# Fitting a minibinder to a Vibrio flavodoxin

The site on this flavodoxin from Vibrio poses a problem of mixed chemistry. Nonpolar side chains, which favor being covered, lie among charged and polar groups, which need water or a suitable partner. A binder has to satisfy both kinds, and the 67-residue minibinder studied here has two helices with which to do it.

Target sequence: MTSCTPTIVAIKNQWLHQQVEVEHPTPESLRGREIYQSLSAAQTVHAFVPDSVVLSENELYLVDFHRLTILFAMMQAKRIRDKSAQAELLEFFAQIILSKPCELYVGFSDGQPCAAAMLTEHDQEWLISDCVMLPNSRFARQHDLVNAIVAHKSSYCENPKTVWLETSQE

Starting binder sequence: NKMAIAALSRLLPRYKYEYEKEAKDPNGDPEQVQYLRDVLIDLGEFYIELKEEEKEKEKKEGKEGNN

The predicted pose of the binder on its target:
Amino acid sequence: MTSCTPTIVAIKNQWLHQQVEVEHPTPESLRGREIYQSLSAAQTVHAFVPDSVVLSENELYLVDFHRLTILFAMMQAKRIRDKSAQAELLEFFAQIILSKPCELYVGFSDGQPCAAAMLTEHDQEWLISDCVMLPNSRFARQHDLVNAIVAHKSSYCENPKTVWLETSQE
Amino acid sequence: NKMAIAALSRLLPRYKYEYEKEAKDPNGDPEQVQYLRDVLIDLGEFYIELKEEEKEKEKKEGKEGNN
């Protein structure tokens, strides 16, 4: 069976893998990387078709401050119930250094973080991955979150040829 | 909340060490020094905010059961 996983998925995984390749990584972040790899391996990827033009002001923010990276990490940790694994996954994401080609997004509802996802850009394609959502009044479904991210990036960048979505079974 | 406070308690000393090492290095990169300074300021302030938030939560939770 030939299954063509888009190259952009490997680019995102390599970018994350490399984040703990620093002089003094914490043991927690190294174990967090292993946890992430297990989560990522259980996911599938498919093309995403954005809604027609919908320009609305959502409380969705590109992470461009270091404290927003901590909020992003807190959201990502909620993917796991085991508290020890939560802490390790949180530390893995919390030590991310912001750099191309991956971007981090956090969505808010009533002043509280309620959603998070990554966007990776490569060769005129975008990959949305690692979507996390809490019950909230802003994003009813994962589709709504992904659509909001695509619309946000399209407002200041050229549209991609393809948008990919990597997610847990759908 | 508490997990983020714990992670920051480990990350801030690491960034402080890296900042001081780079800042004292005669061949140090000024852009890296500025980056690490910015990280320390932003995450340090956030760490304090999270700890104050947790302290206020504990005050409210203890208020009715303790006197």

All structures and effects here are computed, not measured, and each outcome comes from comparing predicted interfaces.

At the start, the binder's first helix rests L11 against target A94 and Q95, while binder R10 forms salt bridges with target E28 and E91. The second helix covers target H66, I70 and I97, and its D42, E45 and E49 all pair with target R67. Each trial makes one change to the current lead, the best binder design so far, and is judged against it.

## Trial 1: R14Q

Does R14Q improve, impair or maintain binding?

Prediction: It likely maintains binding. R14, in the first helix, only grazes target V22, H24, P25, T26 and Q95. Glutamine brushes the same residues except Q95. With so little contact, the positive charge seems to contribute little. The starting design remains the current lead.

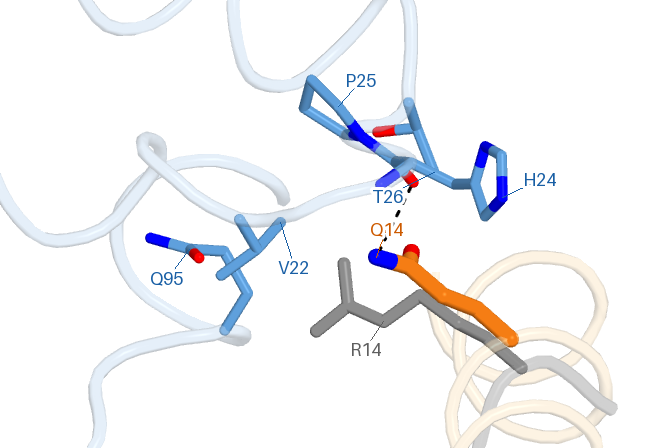
R14Q beside target V22, H24, P25, T26 and Q95, with the old side chain in gray, the new one in orange and target residues in blue. Only one of the repeated predictions is pictured each time, with dashes for its possible hydrogen bonds; some don't hold up in repeat predictions, and the text doesn't count them.

## Trial 2: M3S

Does the M3S variant show enhanced affinity over the current lead?

Prediction: No, its modelled affinity is comparable. Near the start of the first helix, M3 lies against target K83, Q86 and A87, whereas the short serine reaches only A87. Methionine's extra contacts are apparently dispensable, but the change brings no advantage and is not kept.

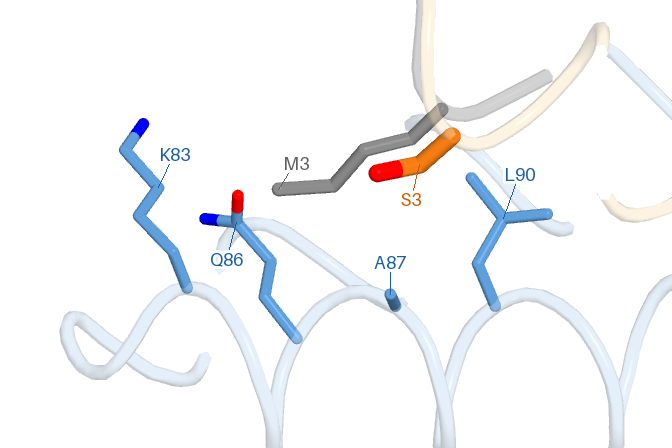
M3S with target K83, Q86, A87 and L90.

## Trial 3: R10I

Should R10I be carried forward?

Prediction: No, it is expected to undermine binding. R10 extends from the first helix to lie against target E28 and form salt bridges with both E28 and E91. Isoleucine is shorter and uncharged, and the variant cannot be placed reliably on the target. Losing the positive partner for these glutamates is the probable cause.

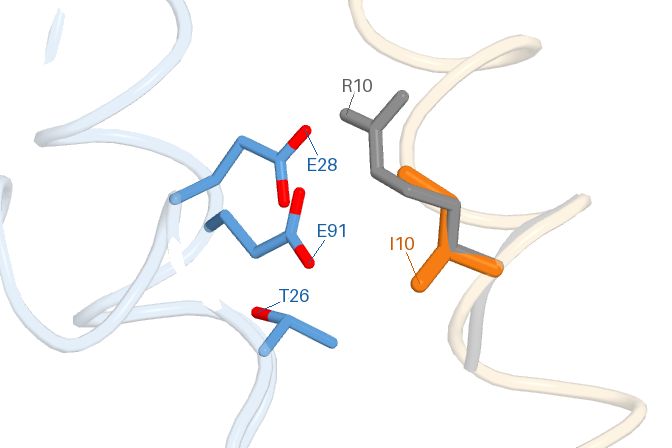
R10I, laid onto the earlier design's pose, with target T26, E28 and E91.

## Trial 4: F46I

Is F46I likely to make the binder stickier toward the target?

Prediction: No, binding is likely unchanged. In the second helix, F46 covers target R67, I70 and L71, and isoleucine retains only R67. Binder D42 also loses its hydrogen bond to the backbone of target H66, while binder R14 gains contact with target V22 and binder Y17 a hydrogen bond to target E23. These gains and losses may cancel. F46 stays.

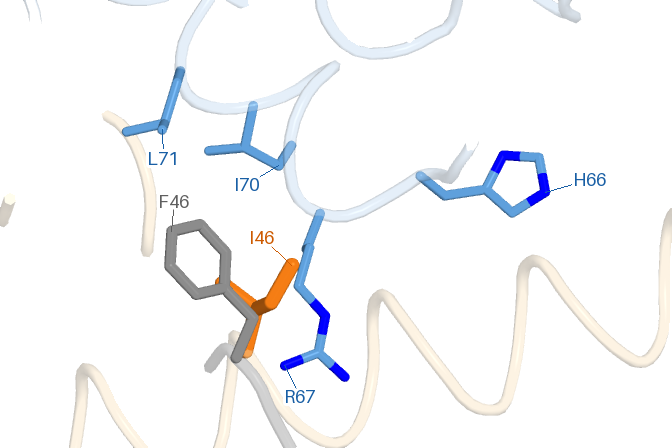
F46I with target H66, R67, I70 and L71.

## Trial 5: V39Y

Should we expect V39Y to boost binding?

Prediction: No, expect about the same binding. V39 in the second helix touches target H66, and the much larger tyrosine finds no further partner. Binder R14 again meets target V22, and binder Y17 again bonds to target E23, without evident benefit. Bulk alone appears not to help here, and the current lead stands.

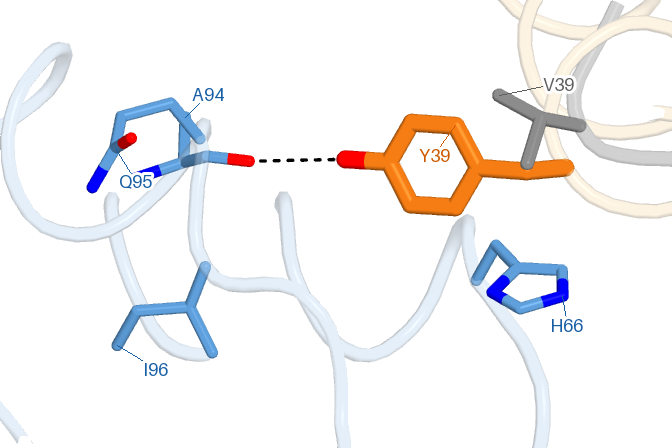
V39Y with target H66, A94, Q95 and I96.

## Trial 6: R10P

Does the R10P substitution tend to improve or spoil binding?

Prediction: It is expected to spoil binding badly. Proline cannot make arginine's salt bridges to target E28 and E91, and no dependable bound arrangement emerges. It also lacks the backbone amide hydrogen that a helix uses, so distortion of the first helix may explain why it fares worse than isoleucine. R10 stays.

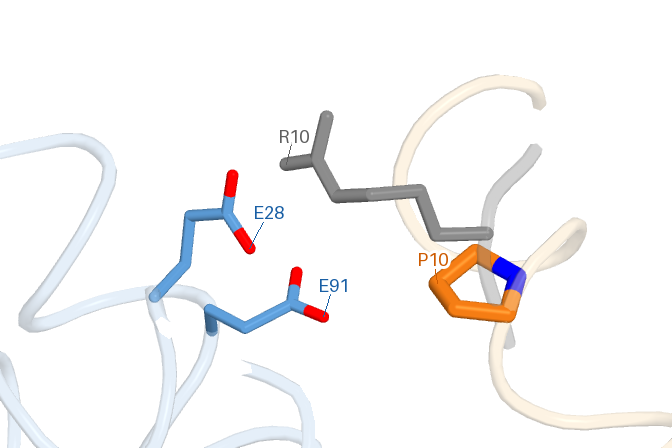
R10P with target E28 and E91.

## Trial 7: Y35K

Would you estimate that Y35K improves, impairs or maintains binding?

Prediction: It likely improves binding by a large margin, and this variant becomes the current lead. Y35 in the second helix leans on target H66 and I97. Lysine gives up H66, keeps I97 and adds a hydrogen bond to the backbone of target L98. Its flexible carbon chain and terminal amine plausibly suit a loop offering both a nonpolar side chain and a backbone carbonyl.

Elsewhere, binder Y17 now rests against and bonds to target E23, and binder R14 meets target V22. Much of this also occurs with F46I and V39Y, so it is unlikely to explain the gain alone.

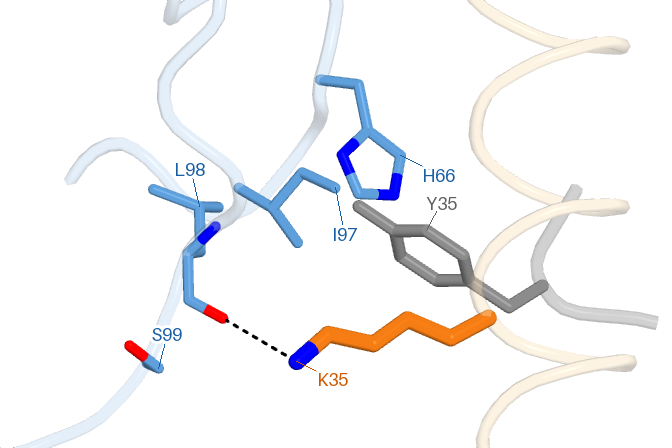
Y35K with target H66, I97, L98 and S99.

## Trial 8: E18V

Does E18V give higher affinity than the current lead?

Prediction: No, predicted affinity is greatly diminished. E18 in the first helix makes only glancing contact with target V22, yet the valine variant has no trustworthy placement on the target. The contacts do not explain so large a loss, although valine's low preference for helices may contribute. E18 stays.

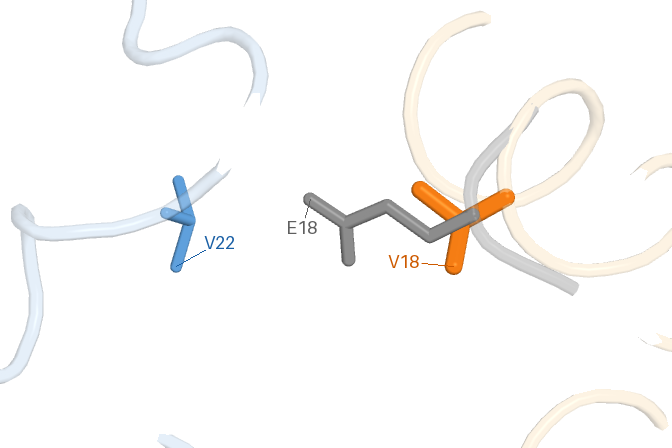
E18V with target V22.

## Trial 9: V39I

Should V39I go into the next design?

Prediction: Yes, it is expected to boost binding, and it joins Y35K in the current lead. Isoleucine keeps valine's contact with target H66 and also reaches target I97. One extra carbon seems to fill the space between them, which suggests that shape matters, since the larger tyrosine tried on the starting design does not pick up I97.

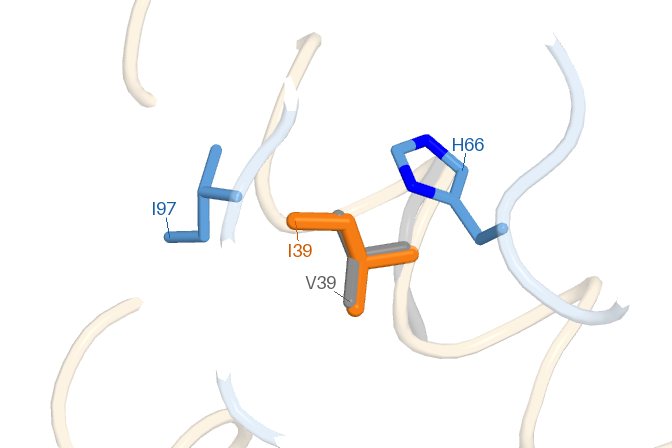
V39I with target H66 and I97.

## Trial 10: L11R

Is L11R likely to make the binder grip the target more tightly?

Prediction: No, its grip is likely far weaker. L11 in the first helix sits against target A94 and Q95, and with arginine the binder's position becomes uncertain. A long, charged side chain is probably hard to fit and to keep hydrated where leucine packs. The change is dropped.

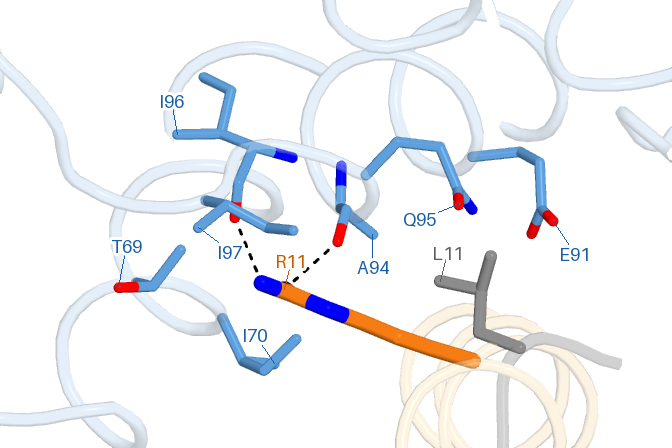
L11R with target T69, I70, E91, A94, Q95, I96 and I97.

## Trial 11: R14N

Should we expect stronger binding from R14N?

Prediction: No, expect a decline. In the current lead, R14 rests on target V22. Asparagine trades that contact for a hydrogen bond to the backbone of target H24. Because glutamine is tolerated in the starting design, lost charge is a less convincing explanation than asparagine's shorter reach or poorer fit to a helix. R14 stays.

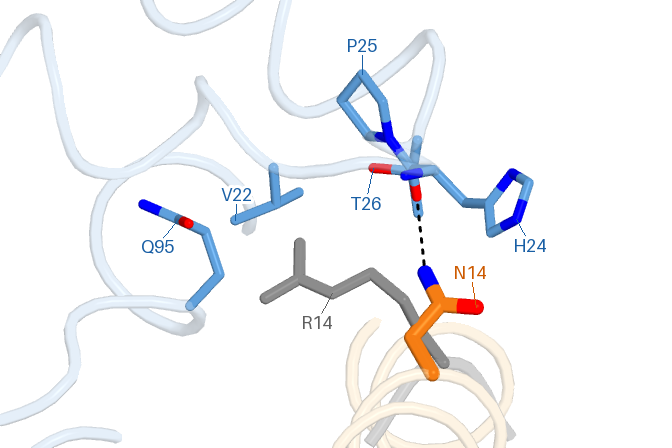
R14N with target V22, H24, P25, T26 and Q95.

## Trial 12: L43Y

Would L43Y tend to improve binding or spoil it?

Prediction: It tends to spoil the modelled binding. L43 in the second helix lies against target H66 and I70. Tyrosine keeps both and adds a hydrogen bond to the backbone of target A94. However, binder A4 loses its packing with target M74, binder K35 its packing with target I97, and binder D42 its hydrogen bond to the backbone of target R67. The ring may be pushing the surfaces out of alignment, and it is not kept.

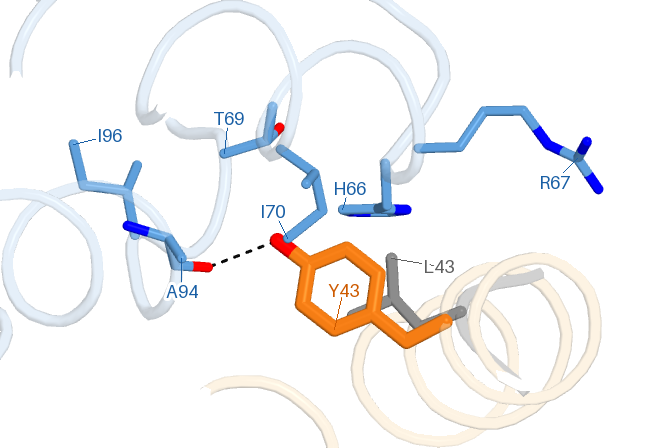
L43Y with target H66, R67, T69, I70, A94 and I96.

## Trial 13: Y17K

Is binding improved, impaired or maintained by Y17K?

Prediction: It is likely impaired. Y17 in the first helix lies against target E23 and H24 and hydrogen-bonds to E23. Lysine holds no lasting contact, despite the nearby negative charge. Binder R14 also slips off target V22, although binder R10 gains packing with target E91. This loop seems to prefer a polar ring to a flexible cation, and Y17 stays.

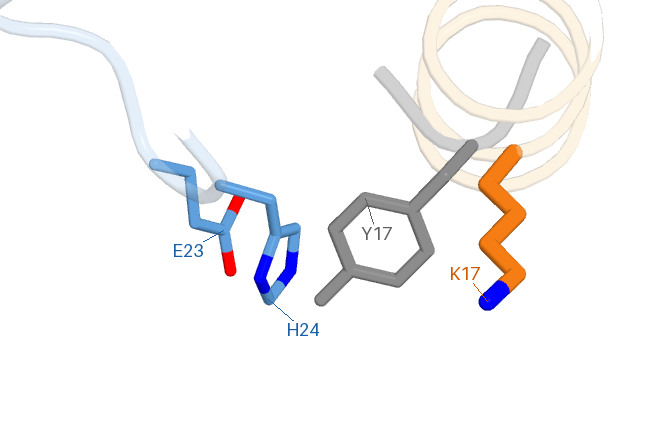
Y17K with target E23 and H24.

## Trial 14: F46Y

Does the F46Y variant show enhanced affinity over the current lead?

Prediction: No, computed affinity is comparable. F46 now contacts target R67 and I70, and tyrosine does the same. The added hydroxyl finds no hydrogen-bonding partner on the target and apparently causes no crowding. The current lead is unchanged.

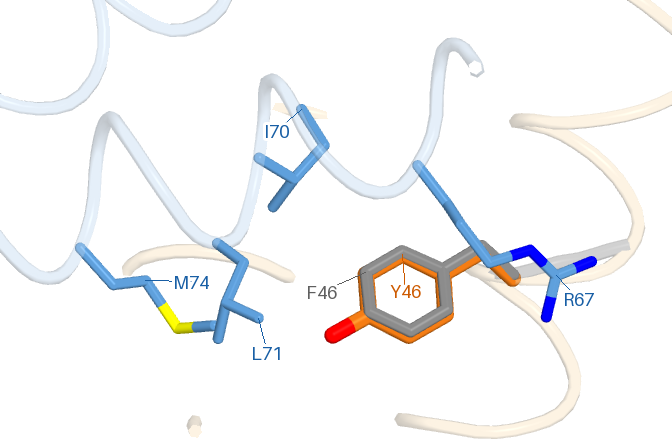
F46Y with target R67, I70, L71 and M74.

## Trial 15: L43M

Is L43M worth carrying forward?

Prediction: No, it is expected to undermine binding. Methionine touches target H66 and I70 just as leucine does, so the contacts do not account for the decline. Taken with the tyrosine result, it suggests that this position favors leucine's compact, branched shape.

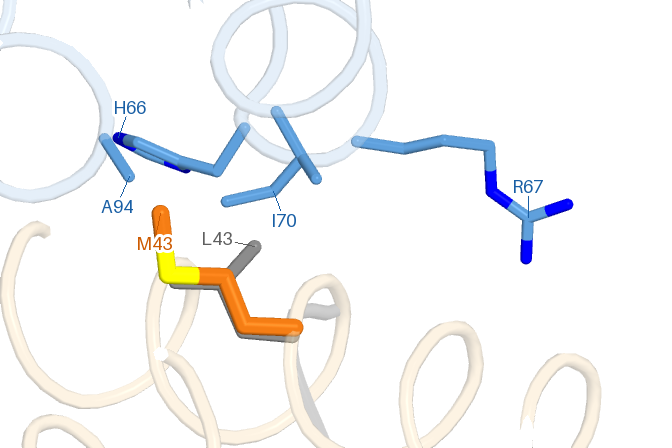
L43M with target H66, R67, I70 and A94.

## Trial 16: F46D

Is F46D likely to make the binder stickier?

Prediction: No, it is likely less sticky. Aspartate still touches target R67 and I70, but binder D42 loses its salt bridge to target R67, and binder L43 comes away from target H66 and I70. A new contact between binder A4 and target I70 does not compensate. Another acid may compete for R67 while placing charge against nonpolar I70. F46 stays.

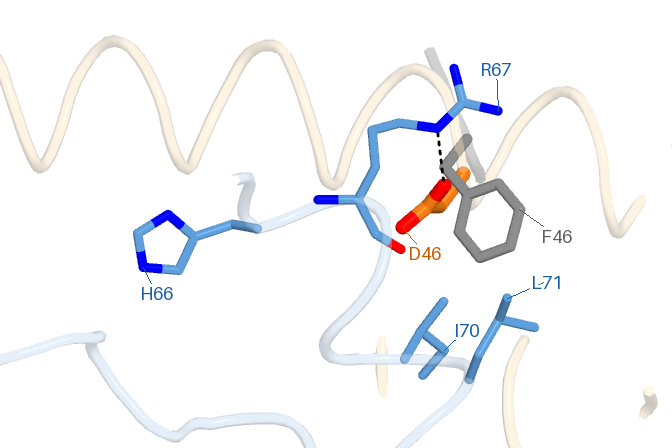
F46D with target H66, R67, I70 and L71.

## Trial 17: Y15F

Should we expect Y15F to boost binding?

Prediction: Yes, a boost is likely, and Y15F enters the current lead. Y15 in the first helix touches target I97 and hydrogen-bonds to the backbone of target Q95. Phenylalanine gives up that bond and lies against both residues. Binder R14 also gains contact with target H24 and a hydrogen bond to target Q95. Removing the hydroxyl may let the ring and its neighbor settle more closely onto the target.

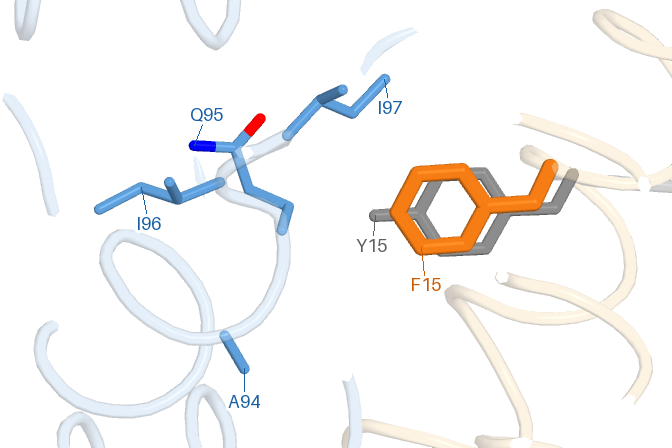
Y15F with target A94, Q95, I96 and I97.

## Trial 18: Y17H

Does the Y17H substitution tend to improve or spoil binding?

Prediction: It seems to do neither. Histidine preserves the hydrogen bond to target E23 and the contact with target H24, losing only the packing against E23. This supports the idea that a ring able to donate a hydrogen bond suits the position. Y17 is retained.

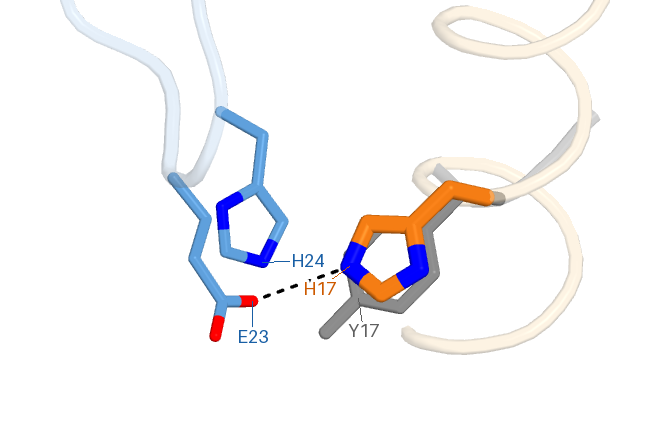
Y17H with target E23 and H24.

## Trial 19: R14Q

In the current lead, does R14Q improve, impair or maintain binding?

Prediction: It likely maintains binding. R14 now lies against target V22 and H24 and bonds to target Q95, whereas glutamine only skims target V22, H24, P25 and T26. The contacts do not explain why this costs so little, and the result cautions against crediting R14 with the gain from Y15F. The change is not kept.

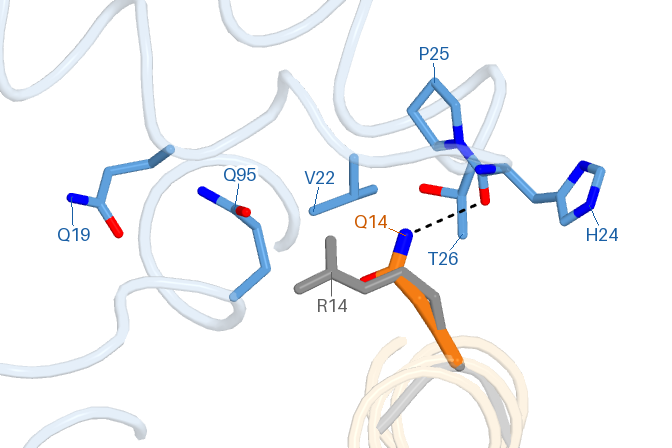
R14Q with target Q19, V22, H24, P25, T26 and Q95.

## The resulting design

The best design carries Y35K, V39I and Y15F. Its interface is modelled with confidence, and it is predicted to bind far better than the starting design.

Final binder sequence: NKMAIAALSRLLPRFKYEYEKEAKDPNGDPEQVQKLRDILIDLGEFYIELKEEEKEKEKKEGKEGNN

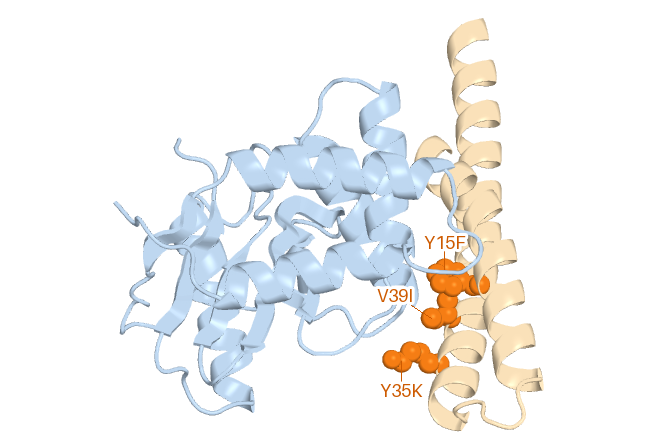
The whole final complex, with the target in pale blue, the binder in pale orange and the side chains that differ from the start as orange spheres.

## What this target wants from a binder

The predictions favor close nonpolar packing around target I97, which all three retained changes touch. The binder supplies it through phenylalanine at 15, isoleucine at 39 and a lysine at 35 that also bonds to the backbone of target L98. Leucine is favored at binder position 11, against target A94 and Q95, and at 43, against target H66 and I70.

Among the polar contacts, the predictions favor arginine at binder position 10 for target E28 and E91, and a hydrogen-bonding ring at 17 for target E23 and H24. Binder D42, E45 and E49 pair with target R67, and binder K21 with target E23, though no trial changes them. There is some freedom at binder position 3, which accepts serine, at 14, which accepts glutamine, and at 46, which accepts isoleucine or tyrosine.

The largest predicted losses come from proline at binder position 10, arginine at 11 and valine at 18. The predictions also disfavor isoleucine at 10, asparagine at 14, lysine at 17, tyrosine or methionine at 43, and aspartate at 46. On this surface, a new hydrogen bond seems worth having only when the surrounding packing largely survives.